# A nanobody against a PRD domain-containing protein

A glutamate projects from a helix of the target, with a nonpolar stretch of surface close by. The target is a PRD domain-containing protein from Faecalibaculum rodentium, and the binder is a nanobody of 119 residues.

Target sequence: MLLWLKYTKYYIFNSATDRRKYMDRFQILLESGVIGQGTWEKTETVRTMLEQQLAPGDTLEMLLIHYAMALERQRRQEEIPALEAAVISEVMQDPRYQAASQLLSRIETETQCSFPVPEQQYLLVHLVNLMPA

Starting binder: EVQLVESGGGVVQPGGSLRLSCAASGSDFRPFFPAWYRQAPGKQRELVALITSSGSTKSADSVKGRFTISRVNAKDTVYLQMNSLRPEDTALYYCYMLYPNRWTMGPYWGQGTLVTVSS

Predicted complex (target, then binder):
Amino acid sequence: MLLWLKYTKYYIFNSATDRRKYMDRFQILLESGVIGQGTWEKTETVRTMLEQQLAPGDTLEMLLIHYAMALERQRRQEEIPALEAAVISEVMQDPRYQAASQLLSRIETETQCSFPVPEQQYLLVHLVNLMPA
Amino acid sequence: EVQLVESGGGVVQPGGSLRLSCAASGSDFRPFFPAWYRQAPGKQRELVALITSSGSTKSADSVKGRFTISRVNAKDTVYLQMNSLRPEDTALYYCYMLYPNRWTMGPYWGQGTLVTVSS
Repeated sequence: MLLWLKYTKYYIFNSATDRRKYMDRFQILLESGVIGQGTWEKTETVRTMLEQQLAPGDTLEMLLIHYAMALERQRRQEEIPALEAAVISEVMQDPRYQAASQLLSRIETETQCSFPVPEQQYLLVHLVNLMPA
Repeated sequence: EVQLVESGGGVVQPGGSLRLSCAASGSDFRPFFPAWYRQAPGKQRELVALITSSGSTKSADSVKGRFTISRVNAKDTVYLQMNSLRPEDTALYYCYMLYPNRWTMGPYWGQGTLVTVSS
């Protein structure tokens, strides 16, 4: 598969330095043991799936880092506070919410994970912001 | 790393006006859902106003028509214009922003600025 051809616009348009910074971030996280190999592999599965319909860039990288960290928190049975009610209410009223919610469900299915509600809420903020207006 | 600093609170008579401001520092990323909350003594913190992802604004029913939230895109500064102030508006007012950073996304709160409305 020629996945790098799908990235040609991204590499040419975006600074190679910025792209390398995010790739270096995952390398740093993996080498330091903050994320495990399994988490990295699931994150790359999500990247491949999302780039079929969403543009690469900083917003996608931020989602992927958050996804990886959410997986590691789940492995360690670490909980996070739920998003403020008024904020999640606004996310749910966004016209992109239904598509973002469907995409989150696909992510969970493809990577065989089920996030607790607070983690889903933060992932939905990322996904809504990633989608075109 | 991200810090929010509120200012503009003070003592004002009923019917008066104040303008609160919140300056953000420590992030290159644009925040989501800038907002103002308030907490009166003995009450829970409540939303006062927020800016949605589309850029529109929403306000609590108790302050509609009197308070206006706004932002300055170039400076990551958020304002709350408070008009026709009432004694029940007396509270500690908090700036809120949902910031992505290099490793995660999370809520950030200022330390609060006190507004006292008394005759």

All structures here are computed, and the effect of each sequence change is inferred from them rather than measured. Numbering is sequential along each chain, not by an antibody scheme.

That glutamate is Glu90, and the binder meets it with CDR2. The binder's CDR1 lies against the target's Val87, Val91 and Asn129, while CDR3 covers Leu83, Tyr122 and Val125 and reaches toward Leu29. Each step makes one or two replacements in the reference, the best binder so far.

## Around Glu90 and the neighbouring loops

Does predicted binding get better or worse with L50Y? Worse, most likely. In CDR2, Leu50 rests against the target's Glu90, and tyrosine keeps that contact while adding a hydrogen bond. However, the binder's Lys58 loses its packing against Glu90 and its hydrogen bond to the target's Gln93, and the binder's Phe33 trades the target's Val91 for Ala86. The larger ring probably disturbs its neighbours more than the new bond repays, so leucine stays.

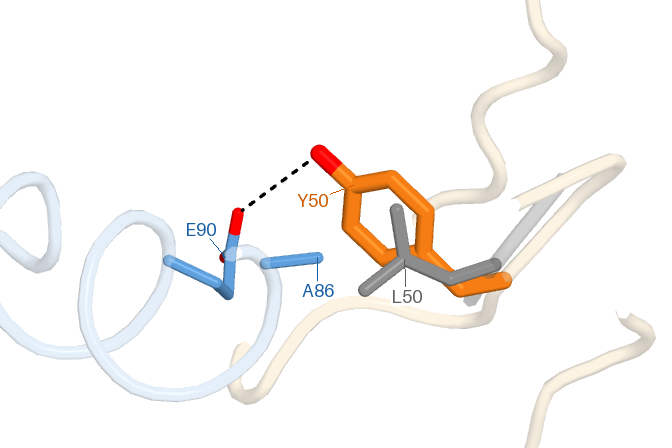
L50Y beside the target's Ala86 and Glu90, with the old side chain in gray, the new one in orange and target residues in blue. These views use one predicted model apiece and draw its polar contacts as dashes; only those that persist from model to model count as bonds in the text.

What do W103I and T104H together do to the modelled strength of the complex? Nothing notable. In CDR3, Trp103 lies against the target's Arg25 and Leu29, whereas isoleucine settles against Met69. Threonine and histidine at 104 both only graze the target's His66 and Arg73. One nonpolar contact may be standing in for another, and the reference is unchanged.

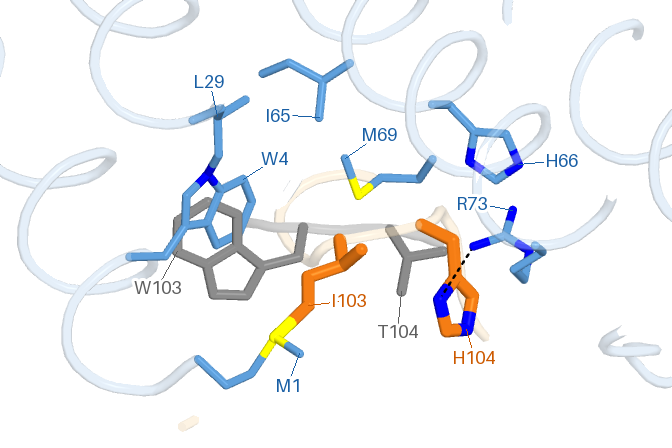
W103I and T104H with nearby target residues, including Leu29, His66, Met69 and Arg73.

Is the variant with F33Y and Y96F predicted to improve on the reference? No, it is roughly equal. In CDR1, Tyr33 keeps the phenylalanine's contacts with the target's Val87, Glu90 and Val91 and adds Val125. In CDR3, Phe96 still sits against the target's Glu84 and Val87 but lacks the hydroxyl that bonded to Glu84. The rings may matter more than the hydroxyls, or the two effects may cancel. Neither replacement is kept.

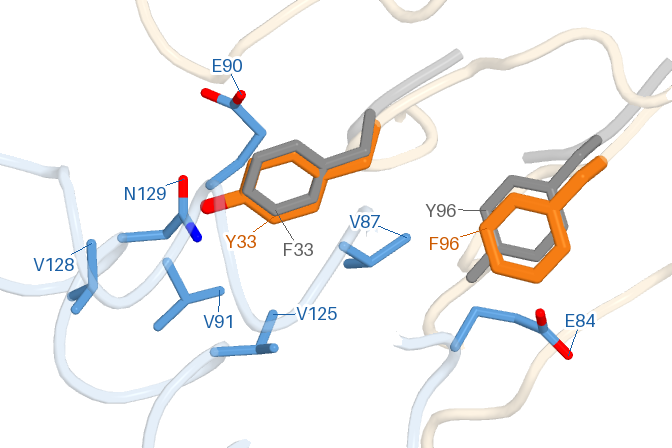
F33Y and Y96F among target residues including Glu84, Val87, Glu90, Val91 and Val125.

Which way does the computed affinity move with S56R? It stays put. Neither serine nor arginine at this CDR2 position makes a lasting contact with the target, so the added charge seems to find no partner. Serine remains.

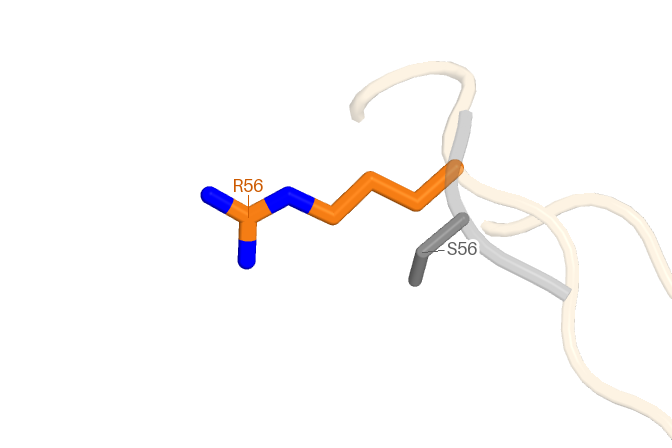
S56R, with no target residue near enough to be drawn.

If L50R and K58Q are made together, does predicted binding suffer, hold or improve? It suffers badly. In the reference, both CDR2 residues press against the target's Glu90, and Lys58 forms a salt bridge with it and a hydrogen bond to Gln93. The variant cannot be placed reliably on the target, so its contacts are unknown. Glutamine cannot form a salt bridge, and arginine, like tyrosine, may be too large for position 50, but this step cannot separate the two. Both are dropped.

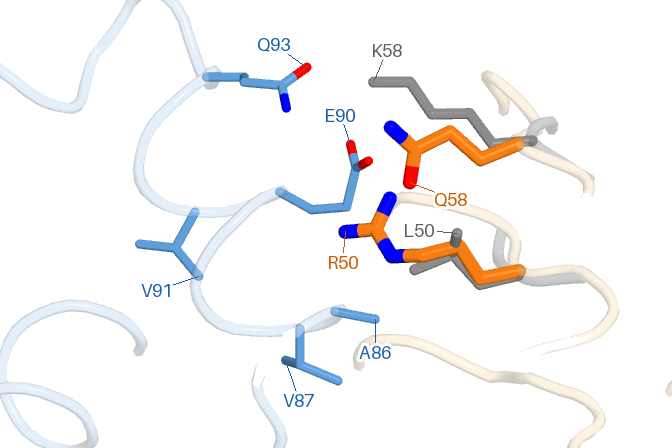
L50R and K58Q laid onto the reference pose, near the target's Ala86, Val87, Glu90, Val91 and Gln93.

## CDR1

Should we expect D28I to bind better or worse than the reference? About the same. Neither aspartate nor isoleucine at this CDR1 position stays in touch with the target, which may be why removing the charge matters so little. The reference stands.

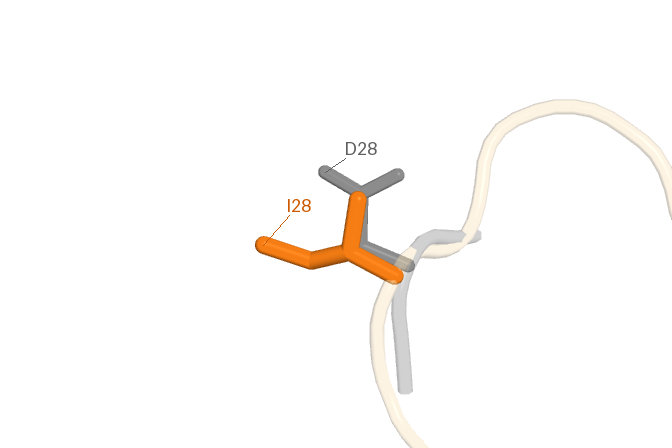
D28I, with no target residue close enough to appear.

Is binding expected to get better or worse with F32L? Most likely neither. Phe32 in CDR1 leans on the target's Val125 and Asn129, and the smaller leucine hardly reaches them. The ring's contact appears to contribute little, though phenylalanine stays in the reference.

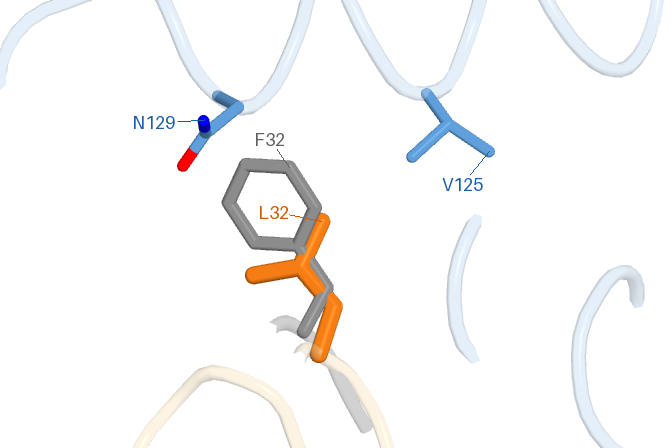
F32L next to the target's Val125 and Asn129.

## The surface around Tyr122 and Val125

What does P107Q do to the predicted strength of the complex? It strengthens it. Pro107 in CDR3 rests on the target's Tyr122 and has no polar side chain to offer. Glutamine hydrogen-bonds to Tyr122 and to the backbone of the target's Ala82 and Glu84, and it also lies against Leu83. Loops often leave backbone groups exposed, and an amide that pairs with them plausibly explains the gain.

Elsewhere, the binder's Arg102 and Trp103 pick up the target's Ile12 and Thr8 respectively, while the backbone of the binder's Met105 loses its hydrogen bond to the target's His66. The Gln107 variant becomes the reference.

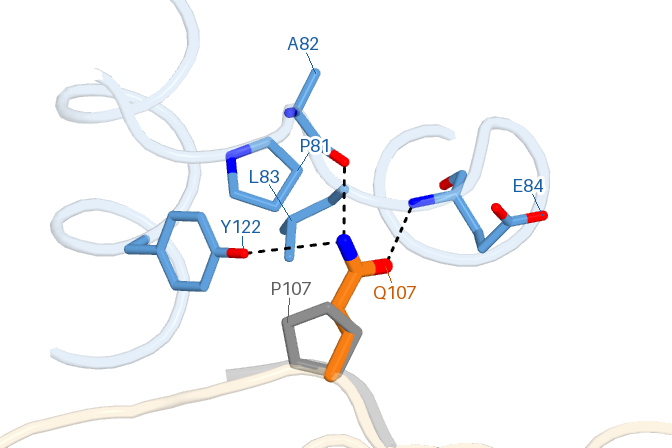
P107Q with the target's Pro81, Ala82, Leu83, Glu84 and Tyr122.

Is L98H predicted to improve on this reference? No, it is a large step backward. Leu98 in CDR3 fits against the target's Leu83 and Val125, whereas histidine touches Tyr122 and Val125 and leaves Leu83. The binder's Gln107 gains packing against Tyr122, but its Met105 loses Val125, and the recent contacts with Ile12 and Thr8 vanish. A polar ring probably sits poorly among these nonpolar side chains. Leucine is retained.

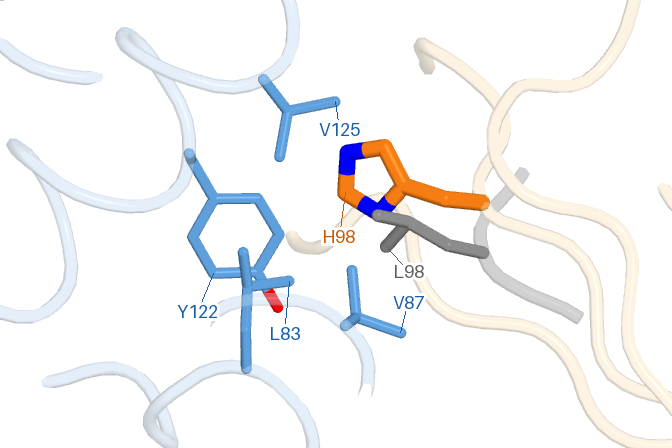
L98H among the target's Leu83, Val87, Tyr122 and Val125.

In which direction does the modelled affinity move with F32H? Neither up nor down. Histidine exchanges the phenylalanine's packing against the target's Val125 and Asn129 for a hydrogen bond to Asn129. The binder's Trp103 gains the target's Ile28, and the Ile12 and Thr8 contacts disappear. Together with F32L, this suggests a tolerant position, and the reference keeps Phe32.

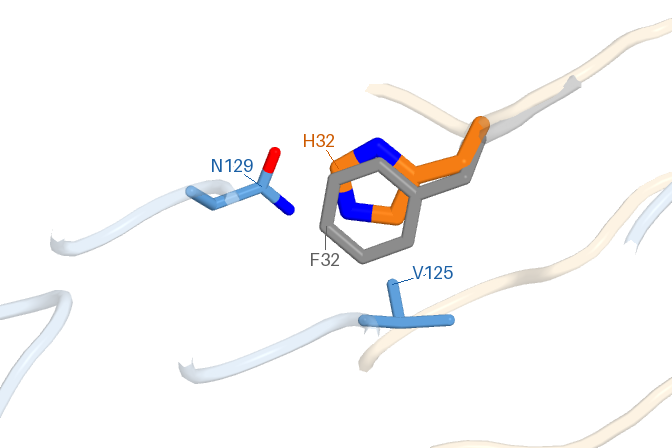
F32H beside the target's Val125 and Asn129.

## CDR3 and the helices it crosses

If P100N is made, does predicted binding suffer, hold or improve? It improves. In the reference, Pro100 only brushes the target's Met62, while asparagine sits firmly against it. The backbone of the binder's Met105 regains its hydrogen bond to the target's His66, although the Ile12 and Thr8 contacts are lost. Proline restricts the backbone, so replacing it may let CDR3 settle more comfortably. Asn100 joins Gln107 in the reference.

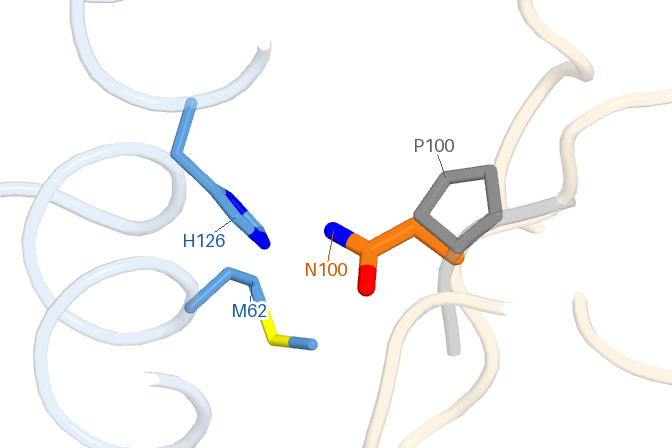
P100N near the target's Met62 and His126.

Should we expect the variant with D28I and T104G to bind better or worse than the reference? Better. Position 28 still has no steady contact. Thr104 skims the target's His66 and Arg73, and glycine just as lightly skims Ile65 and His66. The binder's Trp103 gains the target's Met69 and loses Arg25, while the binder's Thr52 leaves Glu90.

These contacts do not clearly explain the gain. D28I alone made little difference earlier, which hints that glycine's flexibility helps, but that comparison used a different reference and T104G is not tried alone. Both replacements are carried forward.

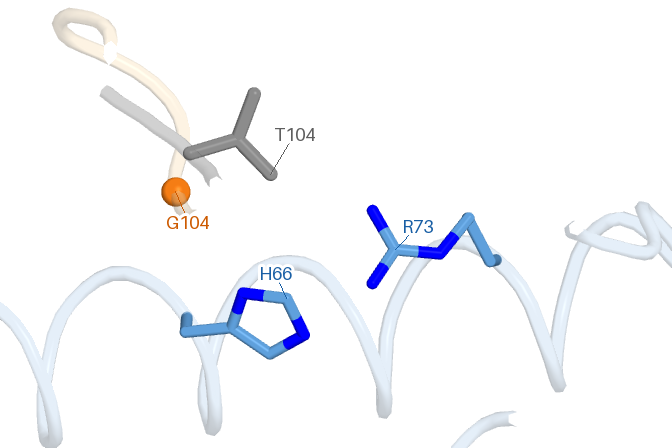
T104G with the target's His66 and Arg73.

Does computed binding get better or worse with L98N? Worse, most likely. Leu98 now nestles against the target's Leu83, Tyr122 and Val125, whereas asparagine makes only faint contact with Leu83 and Val87. The binder's Gln107 also loses both its hydrogen bond and its packing with Tyr122. As with histidine, a polar side chain seems a poor substitute on this nonpolar patch, and Leu98 stays.

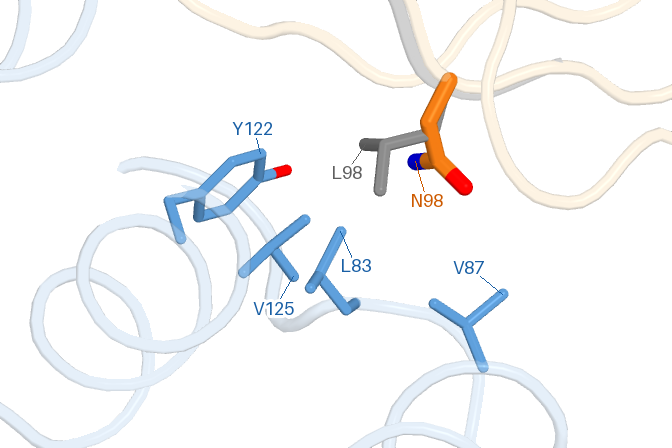
L98N with the target's Leu83, Val87, Tyr122 and Val125.

What does R102V do to the expected strength of the complex? Nothing notable. Arg102 in CDR3 scarcely meets the target's Ile65. Valine lies against Leu5 and Lys9 near the target's N terminus, and the binder's Trp103 also reaches Leu5. Contacts with this segment have come and gone without tracking the outcomes, so they may count for little. Arginine remains.

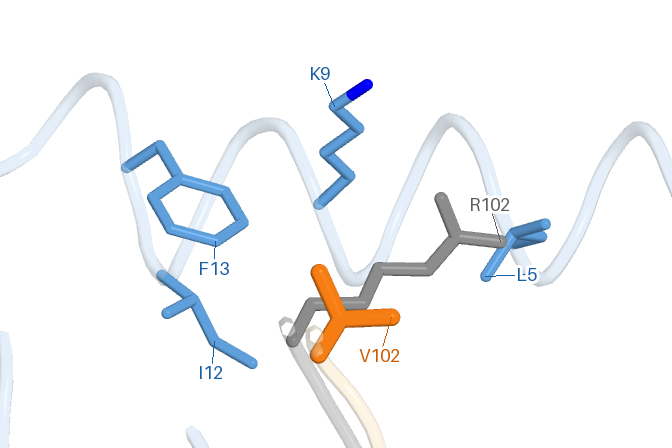
R102V, with the old binder laid onto the new pose, near the target's Leu5, Lys9, Ile12 and Phe13.

Is W103F predicted to improve on the reference? No, the two are roughly equal. Trp103 spans the target's Leu29, Val34 and Met69, and phenylalanine keeps only Met69. The earlier Ile103 variant also touched Met69, so a smaller nonpolar side chain may suffice here. The reference keeps tryptophan.

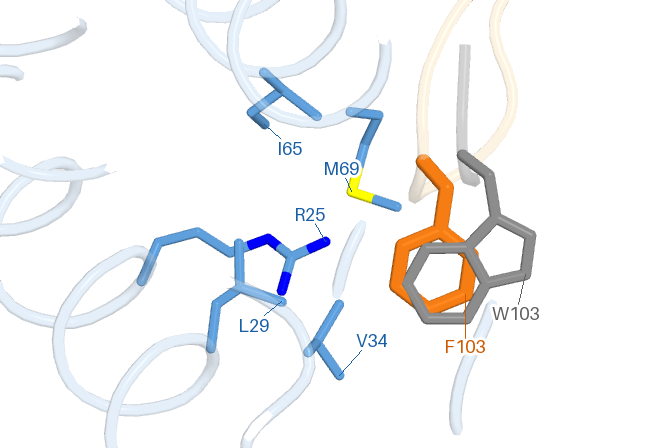
W103F among the target's Arg25, Leu29, Val34, Ile65 and Met69.

## The whole interface

The best design carries D28I, P100N, T104G and P107Q. It is predicted to bind far better than the starting nanobody, with a confidently modelled interface.

Final binder: EVQLVESGGGVVQPGGSLRLSCAASGSIFRPFFPAWYRQAPGKQRELVALITSSGSTKSADSVKGRFTISRVNAKDTVYLQMNSLRPEDTALYYCYMLYNNRWGMGQYWGQGTLVTVSS

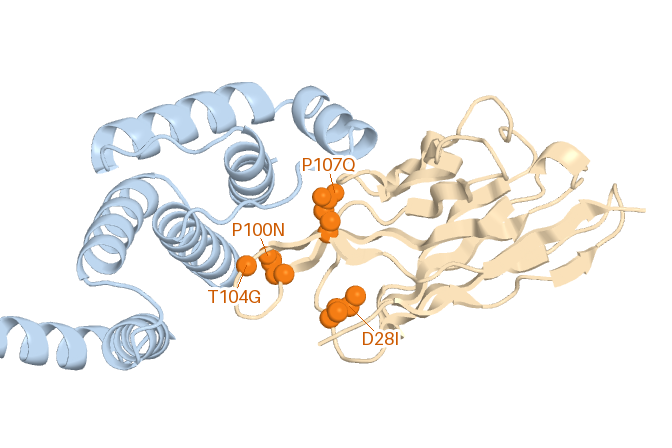
The final complex, with the target in pale blue, the binder in pale orange and the side chains that differ from the start as orange spheres.

The predictions favor leucine at binder position 98, against the target's Leu83, Tyr122 and Val125. Beside it they favor glutamine at 107, whose amide reaches Tyr122 and the backbone of Ala82 and Glu84. At the target's Glu90, they favor keeping the compact Leu50 and the positively charged Lys58. Along CDR3, they prefer asparagine to proline at 100 and support glycine at 104, at least together with Ile28.

The modelled interface also rests on the binder's aromatic rings at 33 and 96 and on Met105, whose backbone bonds to the target's His66, although no step removes these features. Binder positions 32, 56, 102 and 103 tolerate the replacements tried without any predicted gain. The changes to avoid, according to the predictions, are polar side chains at 98, tyrosine at 50, and arginine at 50 combined with the loss of Lys58.